The starting design was an 80-residue helical minibinder that lay against a DUF2621 family protein from unclassified Chloroflexota, mainly through its third helix. All structures and binding outcomes here came from a prediction model, and none was measured.

Target sequence: MSEEGRSMEWDQGAERVMSALTGMVPSTLRPLAEAAAREESEAVAADRGAASVAADDVVRGWIRTTPLEQRNGLVEVIDDLGFDPELFADDLQSDEGWSEEGTRG

Starting binder: NEESEESEEEIEELRRELNHLIRRIKRIDPELGEDLLKIVDRVFDEFEAAGPSSPEELYFYLYALYILIRYFERILEAAQ

The two are predicted to dock like this:
Amino acid sequence: MSEEGRSMEWDQGAERVMSALTGMVPSTLRPLAEAAAREESEAVAADRGAASVAADDVVRGWIRTTPLEQRNGLVEVIDDLGFDPELFADDLQSDEGWSEEGTRG
Amino acid sequence: NEESEESEEEIEELRRELNHLIRRIKRIDPELGEDLLKIVDRVFDEFEAAGPSSPEELYFYLYALYILIRYFERILEAAQ
Repeated sequence: MSEEGRSMEWDQGAERVMSALTGMVPSTLRPLAEAAAREESEAVAADRGAASVAADDVVRGWIRTTPLEQRNGLVEVIDDLGFDPELFADDLQSDEGWSEEGTRG
Repeated sequence: NEESEESEEEIEELRRELNHLIRRIKRIDPELGEDLLKIVDRVFDEFEAAGPSSPEELYFYLYALYILIRYFERILEAAQ
């Protein structure tokens, strides 16, 4: 994949959050999880009209890659990363992103 | 460690789902299906070698399995 195919810049805080989260993923699946979470993080930043991905966008992007039934476990992770989970309450309850494909039901 | 028993059941359910998806992928692209099976086997070998020692590690193992299921589903959707 060419570097010129990347759609957005990532600020330093965003890269640090992504690294912390992906470092916890089993190593075999780390590249896949990172790719999925980066895609969603960029979508979050783009939805708010931003030119670059910020740390909060990464948290929201990671939430979007997490199935609804697993999101309760993510609350503790968000807290451990130093974020206030209440800031992401709407995101944690939303079915947009990764789980949206199930809307056909 | 009671959580690990409940989690083992969930992990086994996800393993069964992954194998179901792999069988469907093999019908479309046998070589890809075999490559994906190797990935699944490596993930579960990693679980056996260094299983989660905390609730956070367990969350990320489950998360990784859900991401893999979603990836396989996208492969099947693209082939439709």

On binder helix 3, F60 and Y63 sat against a largely hydrophobic patch around target V25 and W62, with Y59 alongside at target Q70, G73 and L74. Binder A64, I67, L68 and Y71 followed the stretch formed by target P26, L29 and L32. From helix 2, binder E46 hydrogen bonded to target S27 and T28. All substitutions below were in the binder, on helix 3 unless stated otherwise.

The first variant was A64G, at an alanine that rested against target P26 and L29. The prediction flagged a possible affinity gain over the start. Glycine only grazed L29, while binder Y66 picked up target W98 and binder L62 eased off target Q70. Glycine usually costs helix stability, so the lost methyl may have been crowding a tight spot. This became the current lead.

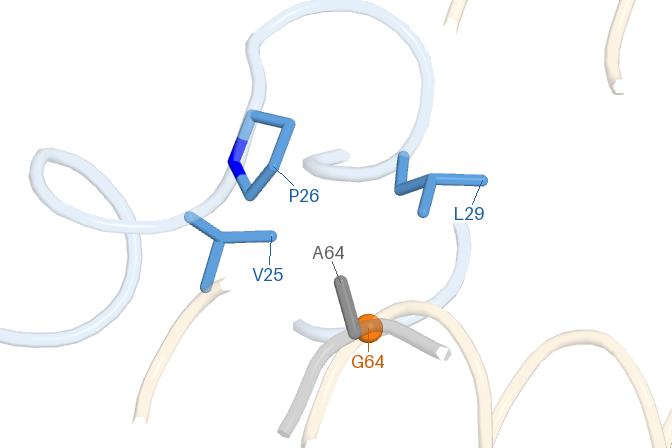
A64G beside target V25, P26 and L29, with the old side chain in gray, the new residue in orange and target residues in blue. Each close-up shows one of several predicted models, with close polar atoms joined by dashes; the discussion ignores those that don't recur across predictions.

Y66K replaced a tyrosine lying against target P67 and W98. It was expected to strengthen the complex. The lysine kept the P67 contact and formed a salt bridge with target E69, while binder Y59 moved its hydrogen bonding from target T66 to Q70. A positive charge probably suited this acidic edge of the site. Y66K was carried forward.

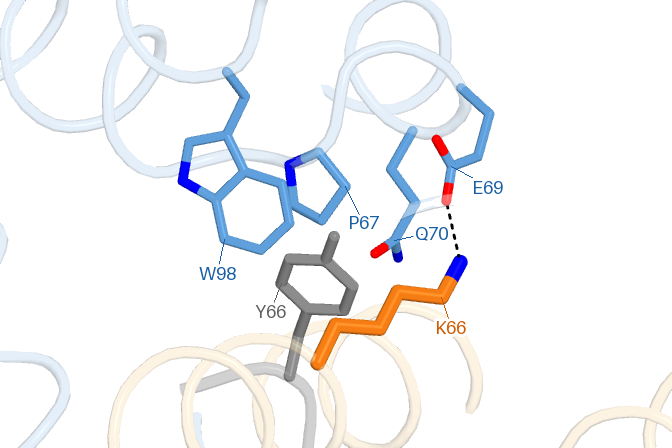
Y66K with target P67, E69, Q70 and W98.

Y59D/Y63K changed two tyrosines. Y59 had touched target Q70, G73 and L74, and Y63 had covered target V25, W62, T66 and P67 while hydrogen bonding to T65. With both made, predicted binding was far poorer than for the current lead. The model could not place the binder reliably. Trading two interface rings for charges plausibly cost too much packing, though the pair alone could not apportion the blame.

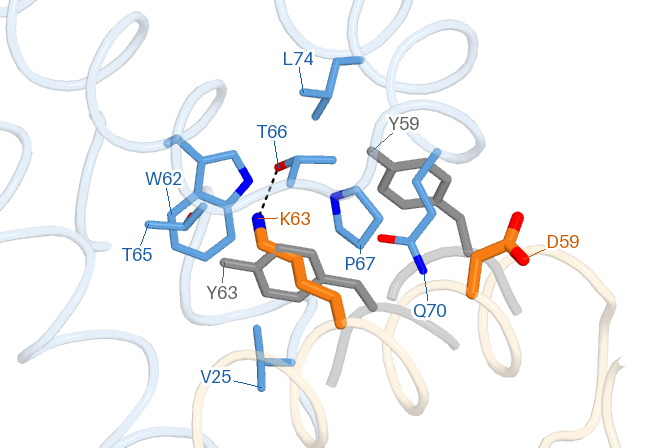
Y59D/Y63K with target V25, W62, T65, T66, P67, Q70 and L74.

Y63K was then made alone, removing the same ring from target V25 and W62. Under this variant, the modelled interaction was strongly disfavoured. The lysine still reached target W62, T65 and T66 and made hydrogen bonds there, but lost V25 and P67. Those bonds apparently could not pay for putting a charge in a greasy patch. The current lead kept both tyrosines.

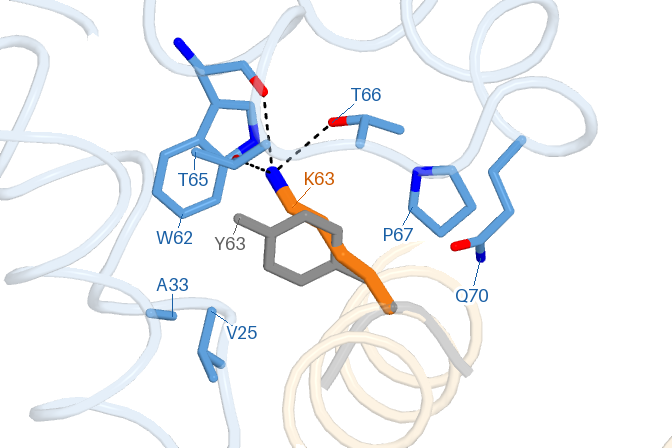
Y63K among target V25, W62, T65, T66 and P67.

Y61W/E73R altered a tyrosine touching target P26 and a glutamate with no lasting target contact. What it did to predicted binding, relative to the current lead, was improve it. The tryptophan spanned target P26 and L29, the arginine brushed target E101, and binder R70 gained a salt bridge to target E40. Wider hydrophobic coverage, a better charge match or both could have helped. Both substitutions were kept.

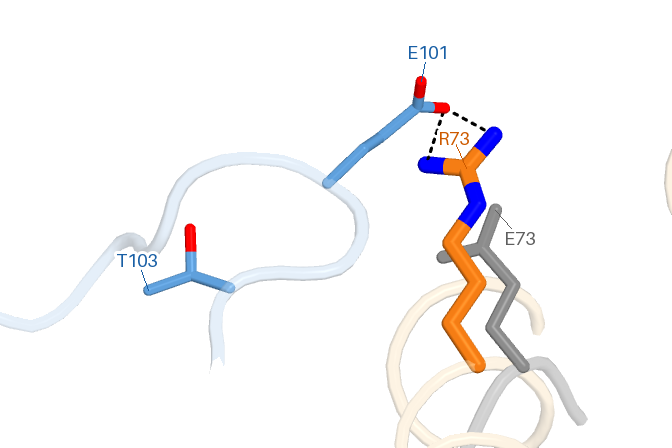
E73R with target E101 and T103.

L65N/I67S replaced a leucine that only skimmed target L29 and an isoleucine seated on target L32 and T65. This pair drew a flag for a possible large loss of computed affinity. No dependable bound arrangement emerged. Polar side chains may have stripped away packing or weakened the helix, and neither was retained.

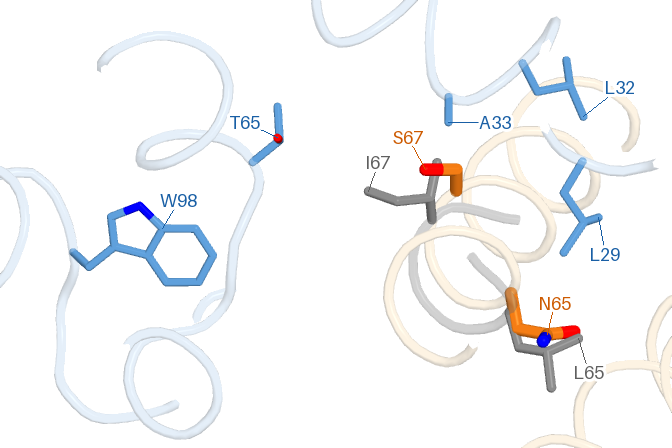
L65N/I67S with target L29, L32, A33, T65 and W98.

L65E changed just that leucine at the fringe of target L29. It was expected to weaken the complex severely. The glutamate skimmed L29 much as leucine had, so the contacts did not explain the drop. Perhaps the leucine supported the binder's own fold, or another negative charge was unwelcome near an acidic target.

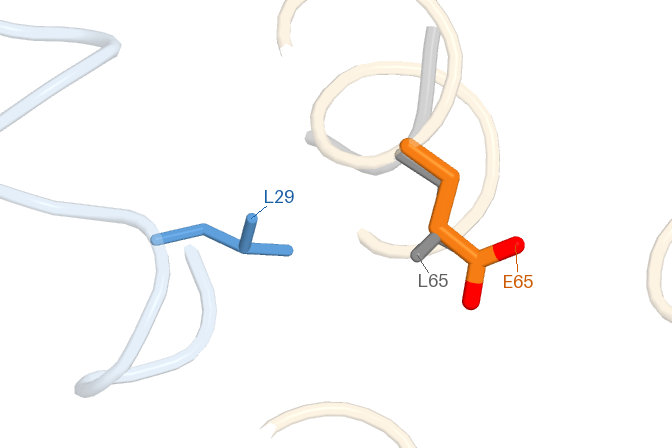
L65E with target L29.

F60R replaced the phenylalanine nestled against target M24, V25 and V77. With arginine there, binding was predicted to be far poorer. The model found no trustworthy placement, consistent with the cost of burying a charged group among hydrophobic side chains.

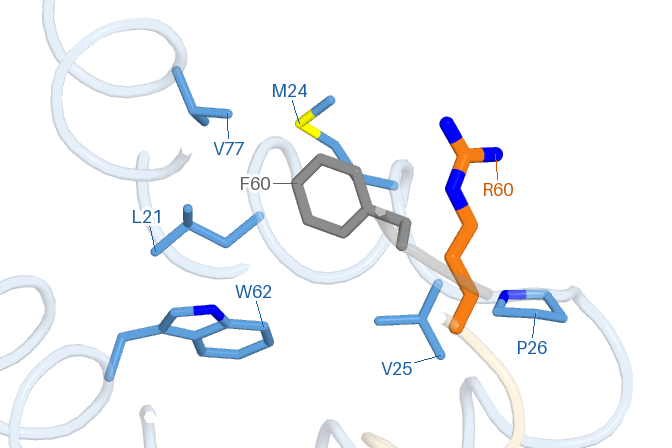
F60R with target L21, M24, V25, P26, W62 and V77.

G64F/Y71W enlarged both the glycine next to target L29 and the tyrosine resting on target L32. Under this variant, the computed interaction was heavily disfavoured, and the binder's position became uncertain. Since removing a methyl at binder position 64 had helped, a clash from phenylalanine seemed likely, but the tryptophan's share was not isolated.

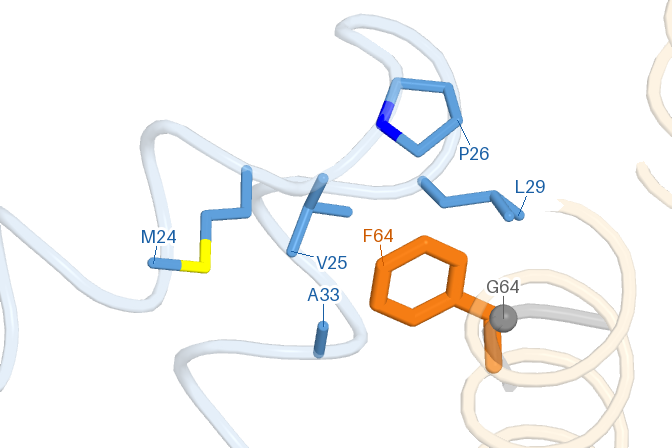
G64F with target M24, V25, P26, L29 and A33.

F60L put an aliphatic side chain where the ring had met target M24, V25 and V77. Its effect on predicted binding was a sharp reduction, again without a reliable complex to inspect. Hydrophobicity alone was apparently insufficient, and the ring's size or flat shape probably mattered.

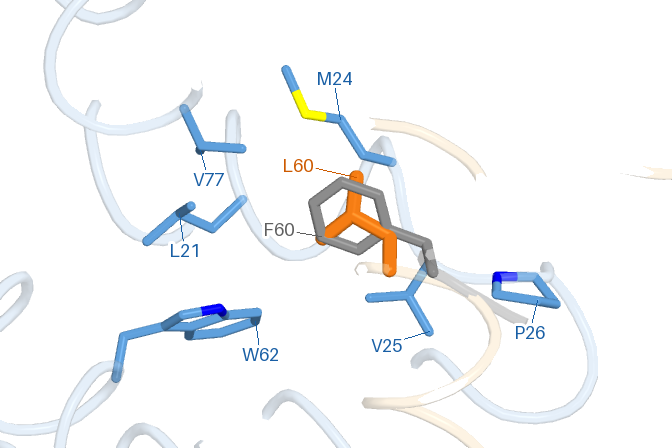
F60L with target L21, M24, V25, P26, W62 and V77.

F60S/L62M changed the same phenylalanine along with a leucine in glancing contact with target Q70. The model flagged a possible steep loss of affinity. Serine hydrogen bonded to the backbone of target M24 and touched P26, but left V25 and V77 uncovered, while methionine stayed marginal at Q70. Binder E46 also lost hydrogen bonds to target S27 and T28. The missing ring was the likeliest cause, given the single substitutions at that position.

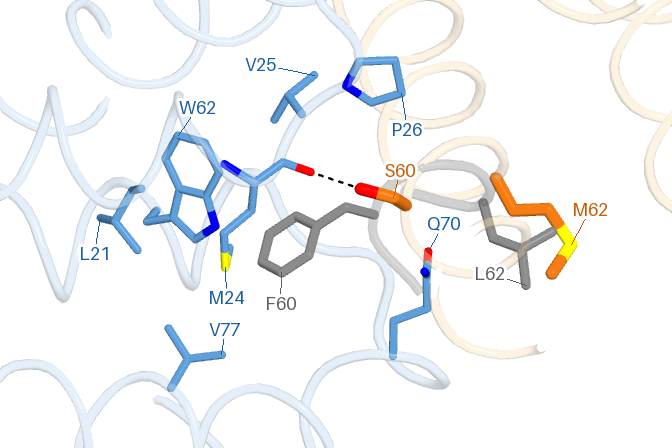
F60S/L62M with target M24, V25, P26, W62, Q70 and V77.

F60V/I67V shrank the residues facing target M24, V25 and V77 and target L32 and T65, respectively. The pair was expected to weaken the complex greatly, and it gave no credible docked structure. Valine is short and a poor helix former, so it probably could not stand in for the ring, although I67V may have contributed. The current lead remained Y61W/A64G/Y66K/E73R.

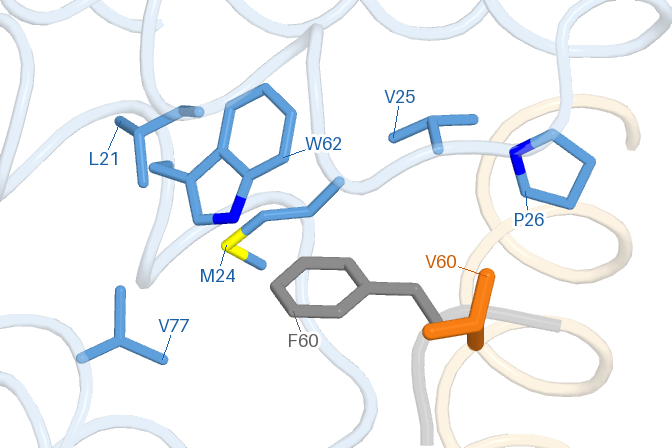
F60V with target L21, M24, V25, P26, W62 and V77.

E56I/I67L replaced a glutamate that by then only grazed target M24, plus the isoleucine on target L32 and T65. With these made, predicted binding was better. Binder L67 settled against target A33 and W98, binder I56 lightly touched target E76 and D80, and binder I69 gained contact with target E100, although the salt bridge from binder R70 to target E40 was lost. Removing a negative charge near target acids may have helped, as may the leucine's different reach. Both went into the current lead.

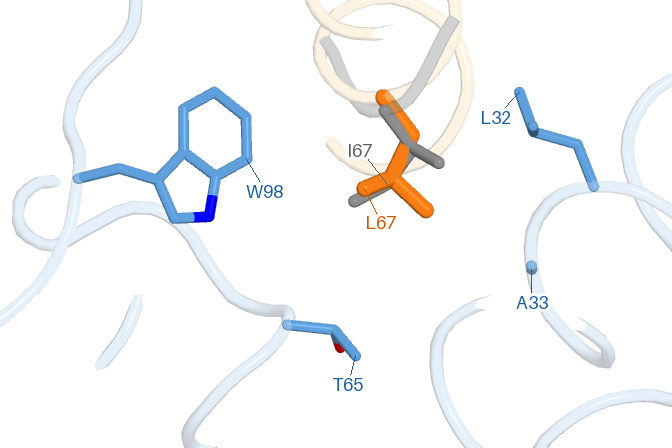
I67L with target L32, A33, T65 and W98.

Y63K was tried on this new background, where the tyrosine contacted target V25, W62, T65 and T66. Under it, the modelled interaction was disfavoured, though by less than before. Lysine again hydrogen bonded to W62, T65 and T66 while giving up V25, and binder K66 and I69 lost their packing against target E100. The patch still seemed a poor home for a charge.

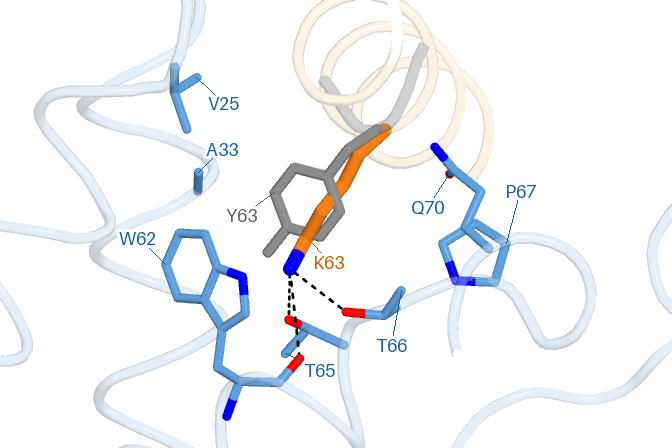
Y63K with target V25, A33, W62, T65 and T66.

R42L/Y63L changed that tyrosine together with a helix 2 arginine that just reached target T28. What this did to predicted binding was essentially nothing. Binder L42 remained peripheral, and L63 kept only target W62, while binder I56 gained contact with target V77. This suggested that an uncharged hydrophobic residue could serve at position 63 without the hydrogen bond to target T65, though compensation by R42L was not excluded. The variant was not adopted.

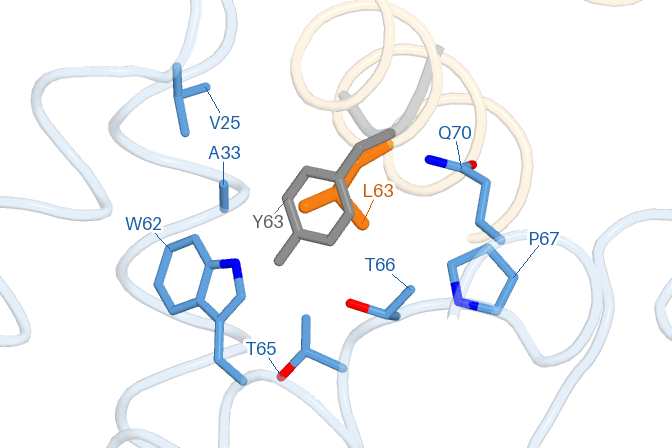
Y63L with target V25, A33, W62, T65 and T66.

Y63K/I69K replaced the same tyrosine and the isoleucine leaning on target E100. It was flagged for a possible large drop in predicted affinity. Binder K63 repeated its earlier contacts, and K69 found no stable partner despite the nearby glutamate. The drop exceeded that for Y63K alone on this background, suggesting that I69K carried its own cost, perhaps through lost packing.

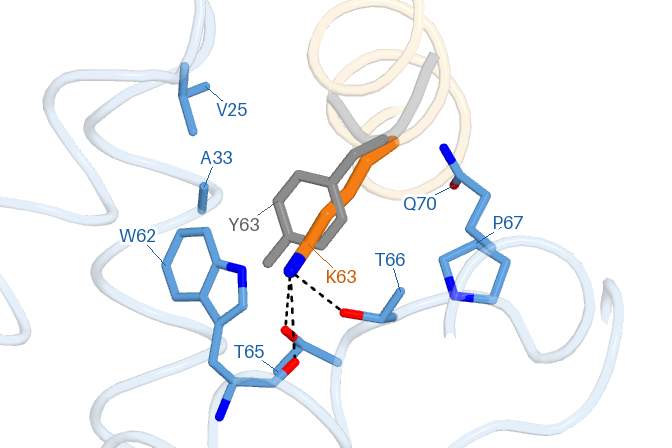
Y63K with target V25, W62, T65, T66, P67 and Q70.

The best design overall was E56I/Y61W/A64G/Y66K/I67L/E73R, which was predicted to bind far better than the start and had a confidently modelled interface.

Final binder: NEESEESEEEIEELRRELNHLIRRIKRIDPELGEDLLKIVDRVFDEFEAAGPSSPIELYFWLYGLKLLIRYFRRILEAAQ

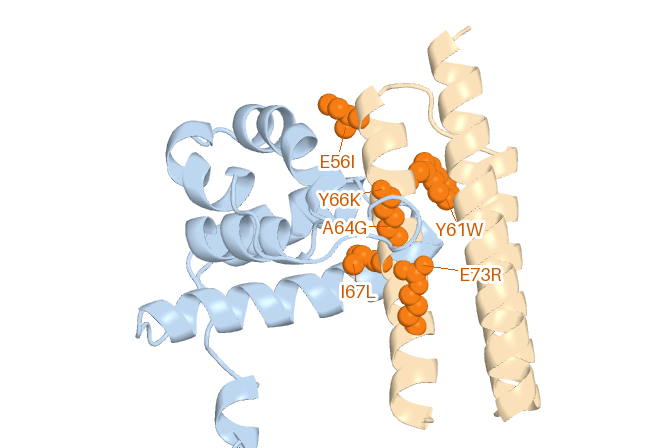
The whole final complex, with the target in pale blue, the binder in pale orange and side chains that differ from the start as orange spheres.

For this target, the predictions favoured a hydrophobic helix face built around binder F60 and Y63. Position 60 wanted phenylalanine against target M24, V25, W62 and V77, and every variant replacing it fared far worse. Position 63 suited tyrosine and possibly leucine, but not lysine. Around that centre, the preferred binder had Y59 at target Q70 and L74, W61 across target P26 and L29, a minimal residue at 64, and L67 at target A33 and W98. Binder E46 supplied hydrogen bonds to target S27 and T28, though it was never varied.

At the rim, the predictions favoured positive side chains that reached target acids, as binder K66 did with target E69 and binder R73 eventually did with target E100. Variants removing binder glutamates at 56 and 73 also did well, each alongside another substitution. The predictions argued against charge in the hydrophobic centre, against polar replacements for binder L65 and probably against bulk at 64 or lysine at 69.